Interviewer: How does an antibody grip a patch where acidic side chains crowd around exposed hydrophobic ones? That is the problem posed by this DUF6894 domain-containing protein from Alphaproteobacteria.

The target: MAYTLMPLFFFNVFNDAVTMDDEGAELVDAQAARAHAVKNARSLAAECVLHGYFIASNRIEIEDENRVVVDTVRFDEAVDLRP

The starting Fv, numbered sequentially along each chain: VH: QVQLPESGPRLVKPSETLSLTCSVSGESMTSRRTLWTWIRQHPGKGLEWIGNIRATGRPNYSPSLKTRLTISIDTSKNQFYLRLNSATAADTAVYYCARDSPTVDPETREKIYEFVWGQGTTVTVSS VL: DIVMTQSPLSLPVTPGEPASISCRSSQSLVDVVGDSYLDWYLQKPGQSPQLLIYLASNRASGVPDRFSGSGSGTYFTLKISRVEAEDVGVYYCMQTFQGPYTFGQGTKVEIK

A model of the two together, with the target as the first chain:
Amino acid sequence: MAYTLMPLFFFNVFNDAVTMDDEGAELVDAQAARAHAVKNARSLAAECVLHGYFIASNRIEIEDENRVVVDTVRFDEAVDLRP
Amino acid sequence: QVQLPESGPRLVKPSETLSLTCSVSGESMTSRRTLWTWIRQHPGKGLEWIGNIRATGRPNYSPSLKTRLTISIDTSKNQFYLRLNSATAADTAVYYCARDSPTVDPETREKIYEFVWGQGTTVTVSS
Amino acid sequence: DIVMTQSPLSLPVTPGEPASISCRSSQSLVDVVGDSYLDWYLQKPGQSPQLLIYLASNRASGVPDRFSGSGSGTYFTLKISRVEAEDVGVYYCMQTFQGPYTFGQGTKVEIK
């Protein structure tokens, strides 16, 4: 086993469905995991905008290696809503 | 649905290696989030978590056993394994494999905790 | 390691009466979304453990309504509203918040 494995995180999407992440991503720390979730949330939100809507309370839950939720990113946190 | 029969020698001599196999049926080991788990129960005593492993091959070990313990997985055979070196009488126990994989009810959006136990196999460490 | 302490360790019961078992953790089991990673298991004589309650208060599939779990953080309770003869066995709490996963000592429930 490698001496310096990066932590494994899972990114579960709560939008009009619930999609559990079966693959995960190896990322240096929780801050990197949050940045990854923000990017994914923005991509999903862009899809909704193409269909004419945005649901602020959609979210991504971030699980650590022990499948405990360590952070959440709401779509209205990921997307900077400006007047 | 998921079944997890344990198999391996029921009698192990002191100082030898305790080796067990968990054969999983009813589910393929395709998800990397599932924790394939070993737990044991000593005679007349409570339960002790040994460790787990993911389909990635990443194990987690109980600190008390870590120096003697190897958990491995073969996804092509749908099996995961326990090896415990330098066995002593204190390792006599019923050994269970288990599947730890939470999911979510799509209607209620509530978490459903799925922790499925095998039937257990007794291993005796004795001369 | 998170230490799990059950009380009582032995619980003689009369069928039809309520029963209560407590479990205390040495540190909080709550995640950032408010879920407590505490499960309850029953091991009937000669059987493997079976899940009764997960995430402190959710009944597993097929578990009768007489079983309920409550609590959050560091103190948890399993209640049986009316004990039946089939409820005998050893009850365990288990935390899955932090590795190594740890169990309470067990509470042996038996008919007096």

Designer: It needs to pair charges while covering greasy surface. All structures and binding outcomes here are computed, not measured. Each candidate is compared with the template, the best design so far.

Interviewer: Do heavy-chain R32H and P102V, with light-chain D31L and G99V, reduce the hold on the target?

Designer: Yes, the predicted hold is greatly reduced. In the template, heavy-chain Arg32 in CDR-H1 hydrogen-bonds to the backbone of target Asp22 and Glu23, and light-chain Asp31 in CDR-L1 rests against target Val69. The other two positions only graze the target. No reliable pose emerges, so the cause is unclear.

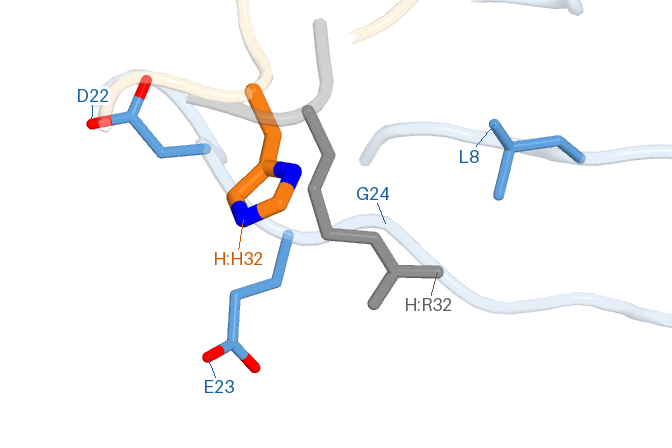
Heavy-chain R32H overlaid on the template's pose near target Asp22 and Glu23, with the old side chain gray, the new orange and the target blue. Each close-up shows one of several predicted models, with close polar atoms joined by dashes; a bond that most other predictions lack is treated as absent in the text.

Interviewer: True or false: heavy-chain L35M and G57D would boost affinity.

Designer: False; predicted affinity stays about level. Met35 in CDR-H1 lies against target Arg67, which leucine only brushes, and position 57 in CDR-H2 makes no lasting contact either way. The template stays.

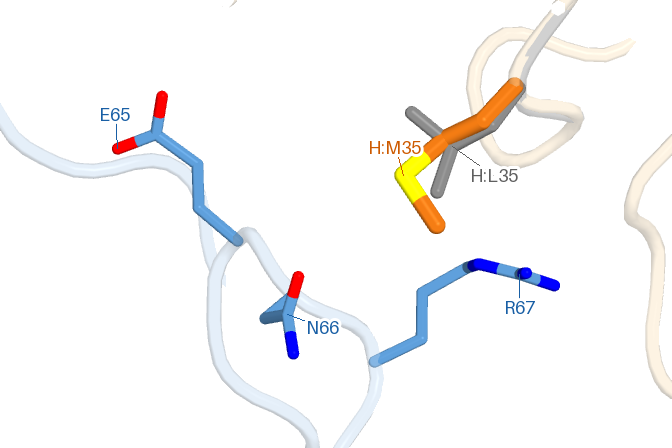
Heavy-chain L35M beside target Glu65, Asn66 and Arg67.

Interviewer: Rate heavy-chain R58L and V104L, with light-chain V32I and G99I: helps, hurts, or neutral?

Designer: Hurts, by prediction. Heavy-chain Arg58 in CDR-H2 forms salt bridges with target Glu26 and Glu65 and hydrogen-bonds to the Met6 backbone. Leucine can do neither, which probably explains the loss, since the other mutated positions keep their contacts.

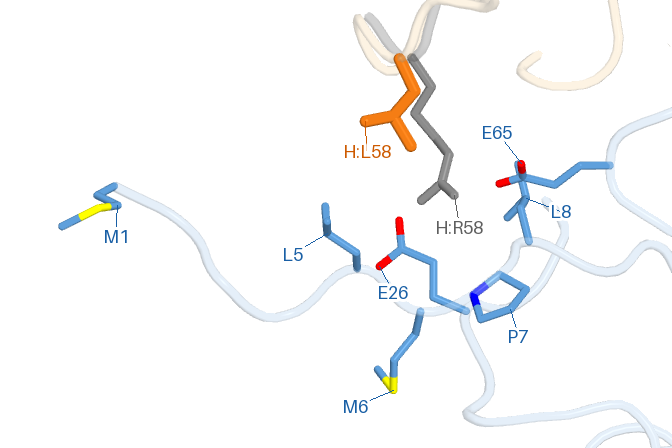
Heavy-chain R58L near target Met6, Glu26 and Glu65.

Interviewer: Tighter or looser after heavy-chain R32N and light-chain V32I?

Designer: Tighter in the model, and both carry forward into a new template. Heavy-chain Asn32 keeps arginine's bonds to target Asp22 and Glu23, while light-chain Ile32 covers target Val69, Val70 and Asp71 as valine does. Neighboring heavy-chain Arg33 gains packing against target Asp21 and Asp22, but a few contacts fade elsewhere, so the improvement has no obvious single source.

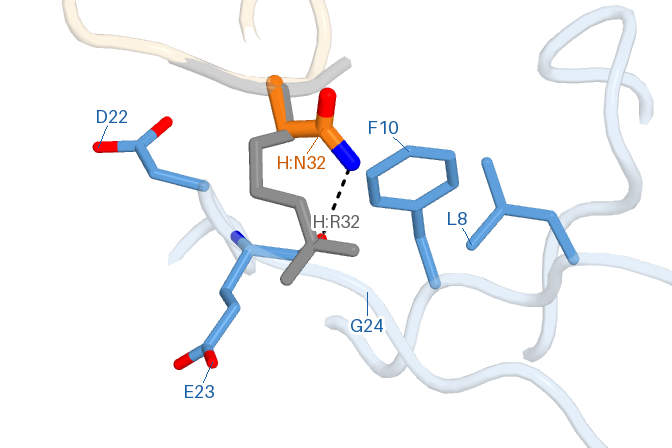
Heavy-chain R32N beside target Asp22 and Glu23.

Interviewer: What do heavy-chain L35Y and light-chain F97L do to the strength of the complex?

Designer: They weaken it sharply, as modelled. Heavy-chain Tyr35 adds hydrogen bonds to the target backbone at Glu65 and Arg67, and light-chain Leu97 in CDR-L3 still touches target Val68. However, heavy-chain Ser31 loses target Asp22, and heavy-chain Asp100 loses its backbone bond to target Arg67. The bulky ring may disturb its neighbors.

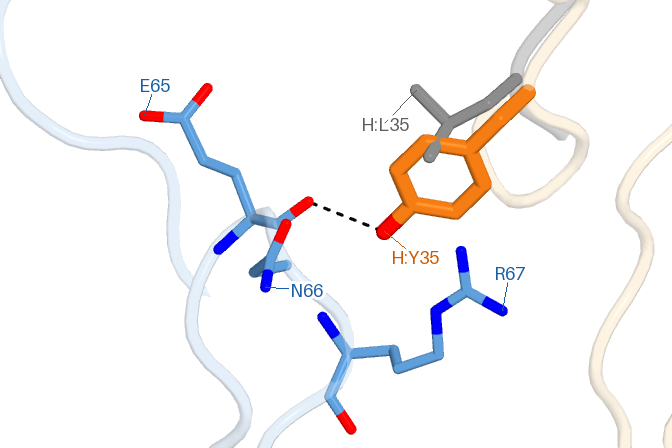
Heavy-chain L35Y beside target Glu65 and Arg67.

Interviewer: Statement: heavy-chain N32R and R109H would impair recognition. True?

Designer: True, predicted recognition is impaired. Arg32 keeps asparagine's contacts. In CDR-H3, His109 gains a backbone bond to target Val18 but gives up arginine's bonds to the Asn15 and Asp16 backbone, perhaps for lack of reach. Either mutation could be responsible.

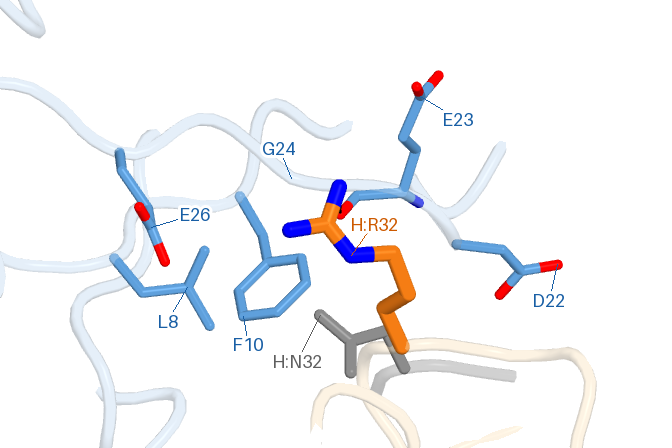
Heavy-chain N32R near target Asp22, Glu23 and Glu26.

Interviewer: Do heavy-chain R33L, R54V and P102A, with light-chain F97Y, loosen the hold?

Designer: Yes, the computed hold is far weaker, with no dependable pose. Heavy-chain Arg33 normally lies across target Phe10 and Met20 and pairs with Glu63. Heavy-chain Arg54 in CDR-H2 covers target Leu8 and Phe10 and bonds to the Glu65 backbone. Arginine offers both a greasy stem and a charged tip, and these replacements lack the tip, a plausible cause.

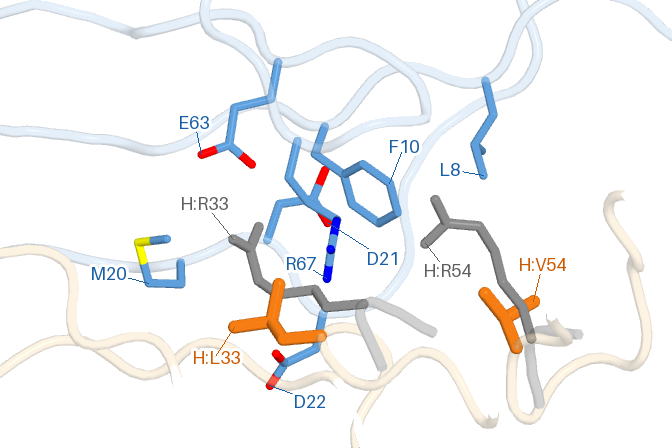
Heavy-chain R33L and R54V overlaid on the template's pose near target Phe10, Met20 and Glu63.

Interviewer: True or false: heavy-chain R33P and R54F, with light-chain G99V and Y101M, would raise affinity.

Designer: False; expected affinity falls steeply, and no convincing pose appears. The same two arginines go, along with the hydroxyl of light-chain Tyr101 in CDR-L3, a residue that hydrogen-bonds to target Asn66. Proline may also distort CDR-H1.

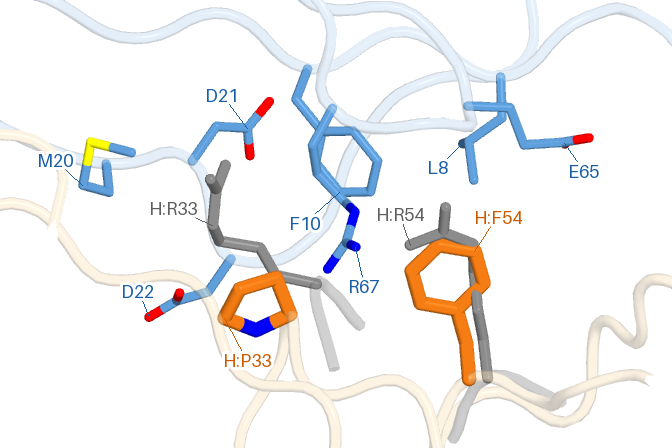
Heavy-chain R33P and R54F overlaid on the template's pose near target Leu8, Phe10 and Met20.

Interviewer: How would you rate heavy-chain R33K, R54L and R58A, with light-chain D31E?

Designer: They hurt predicted binding badly, leaving the pose uncertain. Lysine keeps one positive charge, but the arginines facing target Glu26, Glu63 and Glu65 are all gone. With so much changed, we cannot tell whether lysine alone would serve.

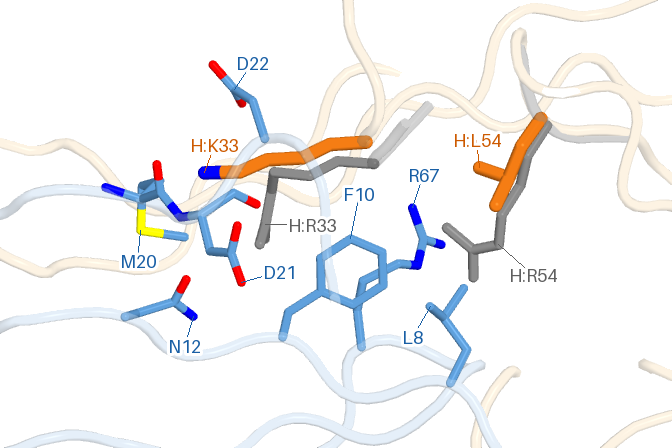
Heavy-chain R33K and R54L overlaid on the template's pose near target Phe10, Asn12 and Met20.

Interviewer: Tighter or looser with heavy-chain L35Q and D100E, plus light-chain D31L and G99N?

Designer: Much looser, by prediction, without a trustworthy pose. In the template, heavy-chain Leu35 and the CDR-H3 residue Asp100 hold target Arg67 by packing and a salt bridge. Light-chain Asp31 hydrogen-bonds to the target's Val69 backbone, which a leucine side chain cannot do. Disruption at either spot could matter.

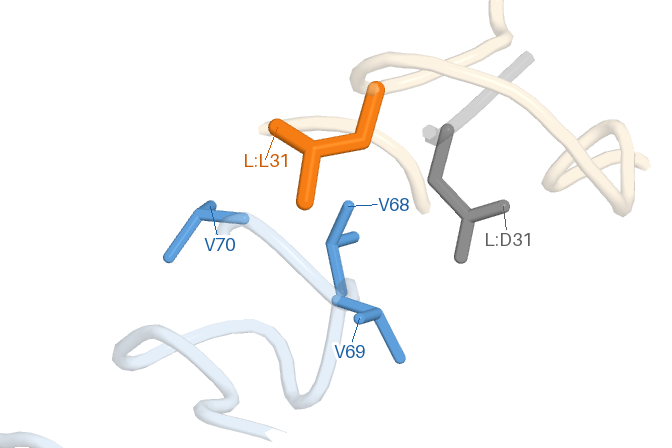
Light-chain D31L overlaid on the template's pose beside target Val68, Val69 and Val70.

Interviewer: What do heavy-chain N32G and light-chain I32V do to the complex?

Designer: Nothing notable to its predicted strength, so the template stands. Heavy-chain Gly32 loses target Glu23 but keeps the backbone-to-backbone bond with Asp22, which needs no side chain. Light-chain Val32 covers the same residues as isoleucine. New contacts between heavy-chain Asn60 and target Glu65 may offset the loss.

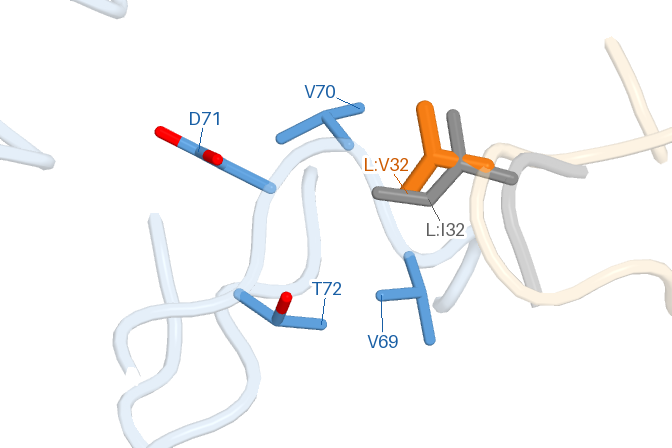
Light-chain I32V against target Val69, Val70 and Asp71.

Interviewer: Heavy-chain N32R with light-chain Q98S, G99L and Y101R would impair recognition. True?

Designer: True, modelled recognition suffers. Light-chain Arg101 still bonds to target Asn66 but puts positive charge near target Arg67, where repulsion is plausible. Light-chain Leu99 gains packing on target Asn66, while light-chain Asp31 loses its bond to target Val69. Heavy-chain Arg32 again keeps its contacts, yet could contribute.

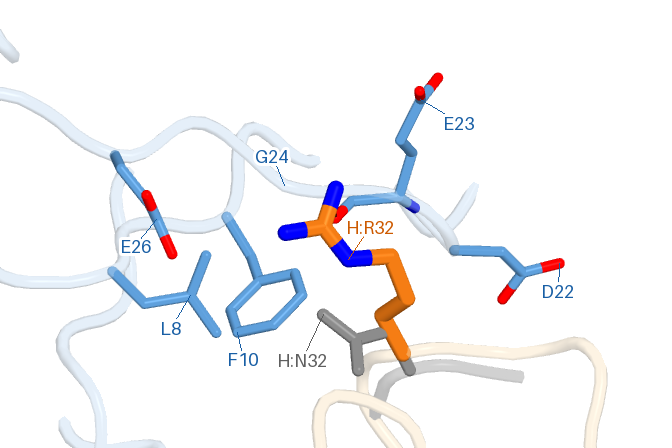
Heavy-chain N32R near target Asp22, Glu23 and Glu26.

Interviewer: Do heavy-chain R58V and light-chain G99L reduce the hold?

Designer: Yes, the predicted hold is reduced. Heavy-chain Val58 only skims target Leu5, abandoning Met6, Leu8, Glu26 and Glu65. Light-chain Leu99 stays marginal, like glycine, so the missing arginine is the likelier cause.

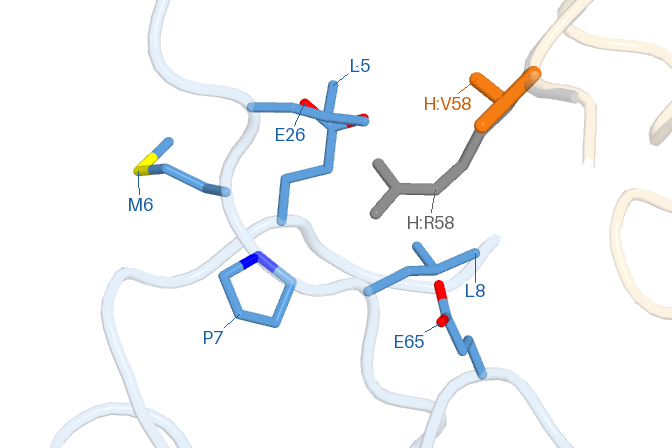
Heavy-chain R58V near target Leu5, Glu26 and Glu65.

Interviewer: True or false: heavy-chain R58V and D100W, with light-chain V33L and Q98L, would boost affinity.

Designer: False; computed affinity drops greatly. The binder shifts, with heavy-chain Val58 and Trp100 out of steady contact and light-chain residue 33 moving from target Val69 to Thr72. Losing salt bridges to target Glu26, Glu65 and Arg67 together may unmoor it.

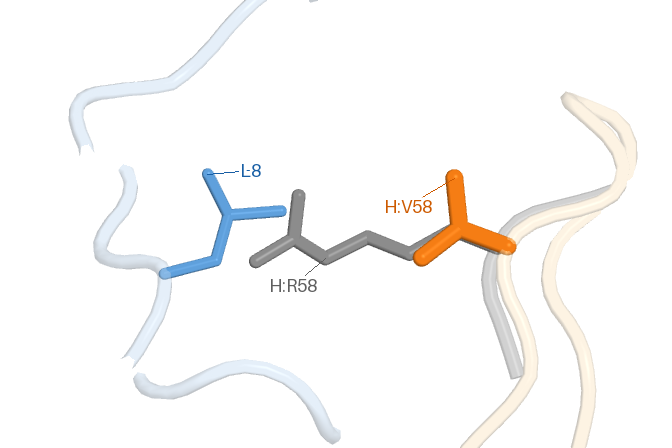
Heavy-chain R58V near target Leu8, with the old binder overlaid on the new pose.

Interviewer: Rate heavy-chain P102S, K111R and Y113N, with light-chain G99A.

Designer: They help predicted binding, and all four enter the template. In CDR-H3, Lys111 only grazes target Val69, whereas Arg111 forms a salt bridge with target Glu63 and bonds to the Arg67 backbone. Its broad guanidinium group can serve several acceptors at once. Heavy-chain Val104 also gains target Phe14. The other mutated positions barely change their contacts, so Arg111 is the likeliest contributor, though it is not isolated.

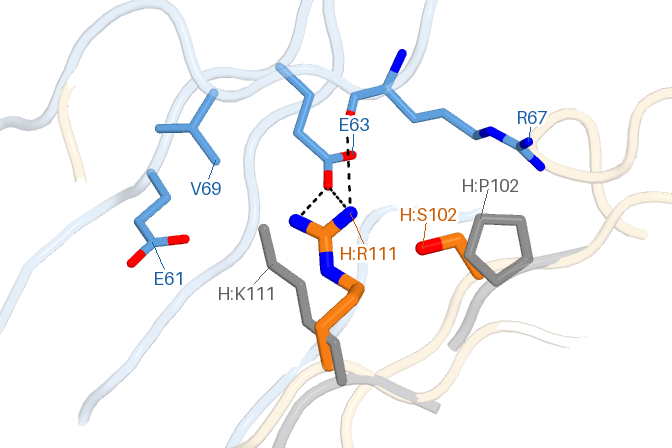
Heavy-chain K111R and P102S near target Glu61, Glu63 and Arg67.

Interviewer: Tighter or looser after heavy-chain N32T, T103S and R109P, with light-chain D31L?

Designer: Far looser in the prediction, and no pose is credible. Proline cannot supply heavy-chain Arg109's bonds to target Asn15 and Asp16, and may bend CDR-H3. Light-chain D31L again accompanies a lost pose, but always alongside other mutations.

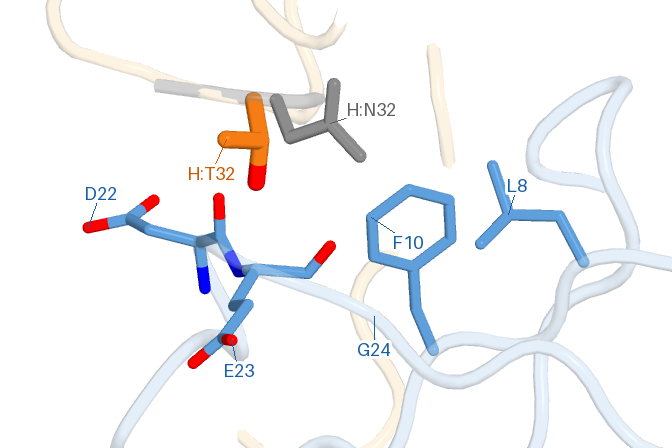
Heavy-chain N32T overlaid on the template's pose near target Asp22 and Glu23.

Interviewer: What do heavy-chain N32L and light-chain Y101L do to the strength of the complex?

Designer: They are predicted to weaken it. Heavy-chain Leu32 loses the bond to the target's Glu23 backbone, and light-chain Leu101 lets go of target Asn66. Since Gly32 lacks that Glu23 bond without evident cost, I suspect the missing tyrosine more.

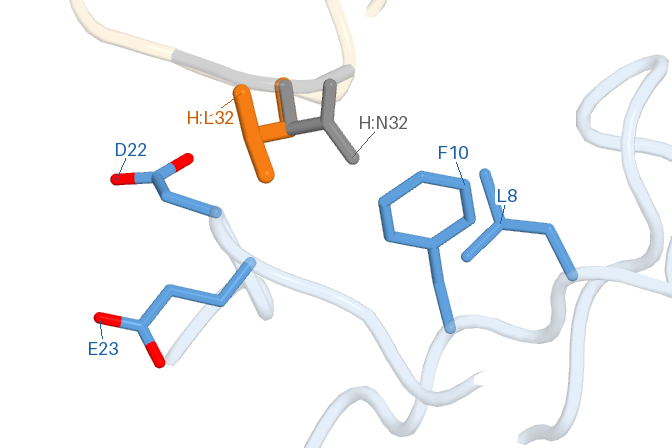
Heavy-chain N32L beside target Asp22 and Glu23.

Interviewer: Statement: heavy-chain N32G and V104I would impair recognition. True?

Designer: Not true; predicted recognition stays about steady, and the template is unchanged. Gly32 again keeps the backbone bond to target Asp22. Ile104 covers target Phe14, Val18 and Met20 just as valine does, suggesting room for either.

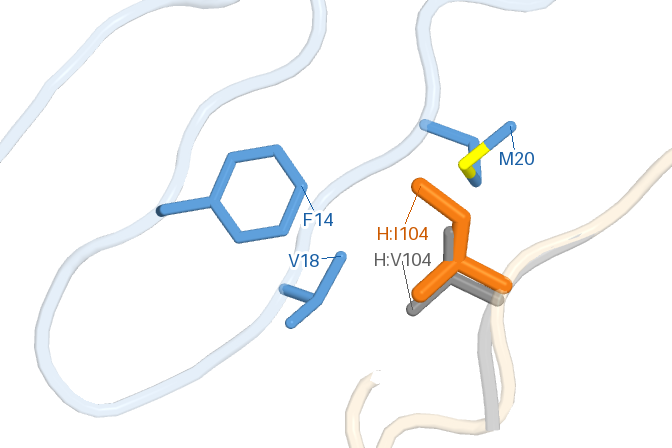
Heavy-chain V104I against target Phe14, Val18 and Met20.

Interviewer: Which design comes out best overall?

Designer: The one with heavy-chain R32N, P102S, K111R and Y113N and light-chain V32I and G99A. It is predicted to bind far better than the start, with a confidently modelled interface.

Its sequence: VH: QVQLPESGPRLVKPSETLSLTCSVSGESMTSNRTLWTWIRQHPGKGLEWIGNIRATGRPNYSPSLKTRLTISIDTSKNQFYLRLNSATAADTAVYYCARDSSTVDPETRERINEFVWGQGTTVTVSS VL: DIVMTQSPLSLPVTPGEPASISCRSSQSLVDIVGDSYLDWYLQKPGQSPQLLIYLASNRASGVPDRFSGSGSGTYFTLKISRVEAEDVGVYYCMQTFQAPYTFGQGTKVEIK

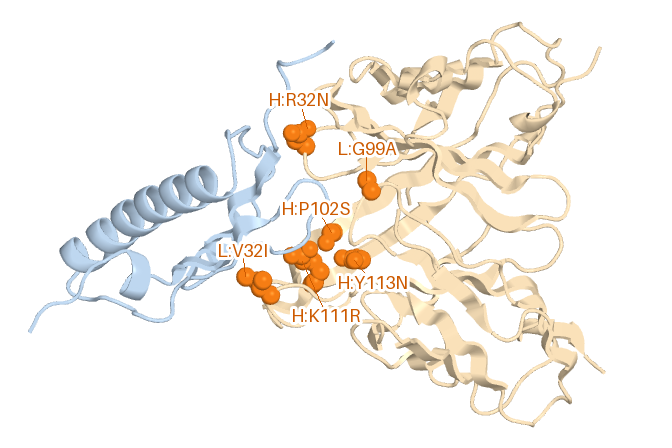
The final complex, with the target pale blue, the binder pale orange and side chains that differ from the start as orange spheres.

Interviewer: What does this target want from a binder?

Designer: The predictions favor heavy-chain arginines at 33, 54, 58, 109 and 111, whose tips meet target Glu26, Glu63, Glu65 or backbone oxygens, and whose stems cover Leu8, Phe10, Val18 and Met20. Target Arg67 calls for the opposite charge, from heavy-chain Asp100, with leucine or methionine at heavy-chain 35.

Valine or isoleucine suits heavy-chain 104 and light-chain 32, over the target's hydrophobic patches. Light-chain Asp31 and Tyr101 supply hydrogen bonds to target Val69 and Asn66. Heavy-chain 32 seems to work mainly through its backbone, accepting asparagine or glycine.

Although the mutations come in groups, the predictions argue against trading those arginines or hydrogen-bonding residues for hydrophobic ones, and against crowding target Arg67 with bulky rings or more positive charge.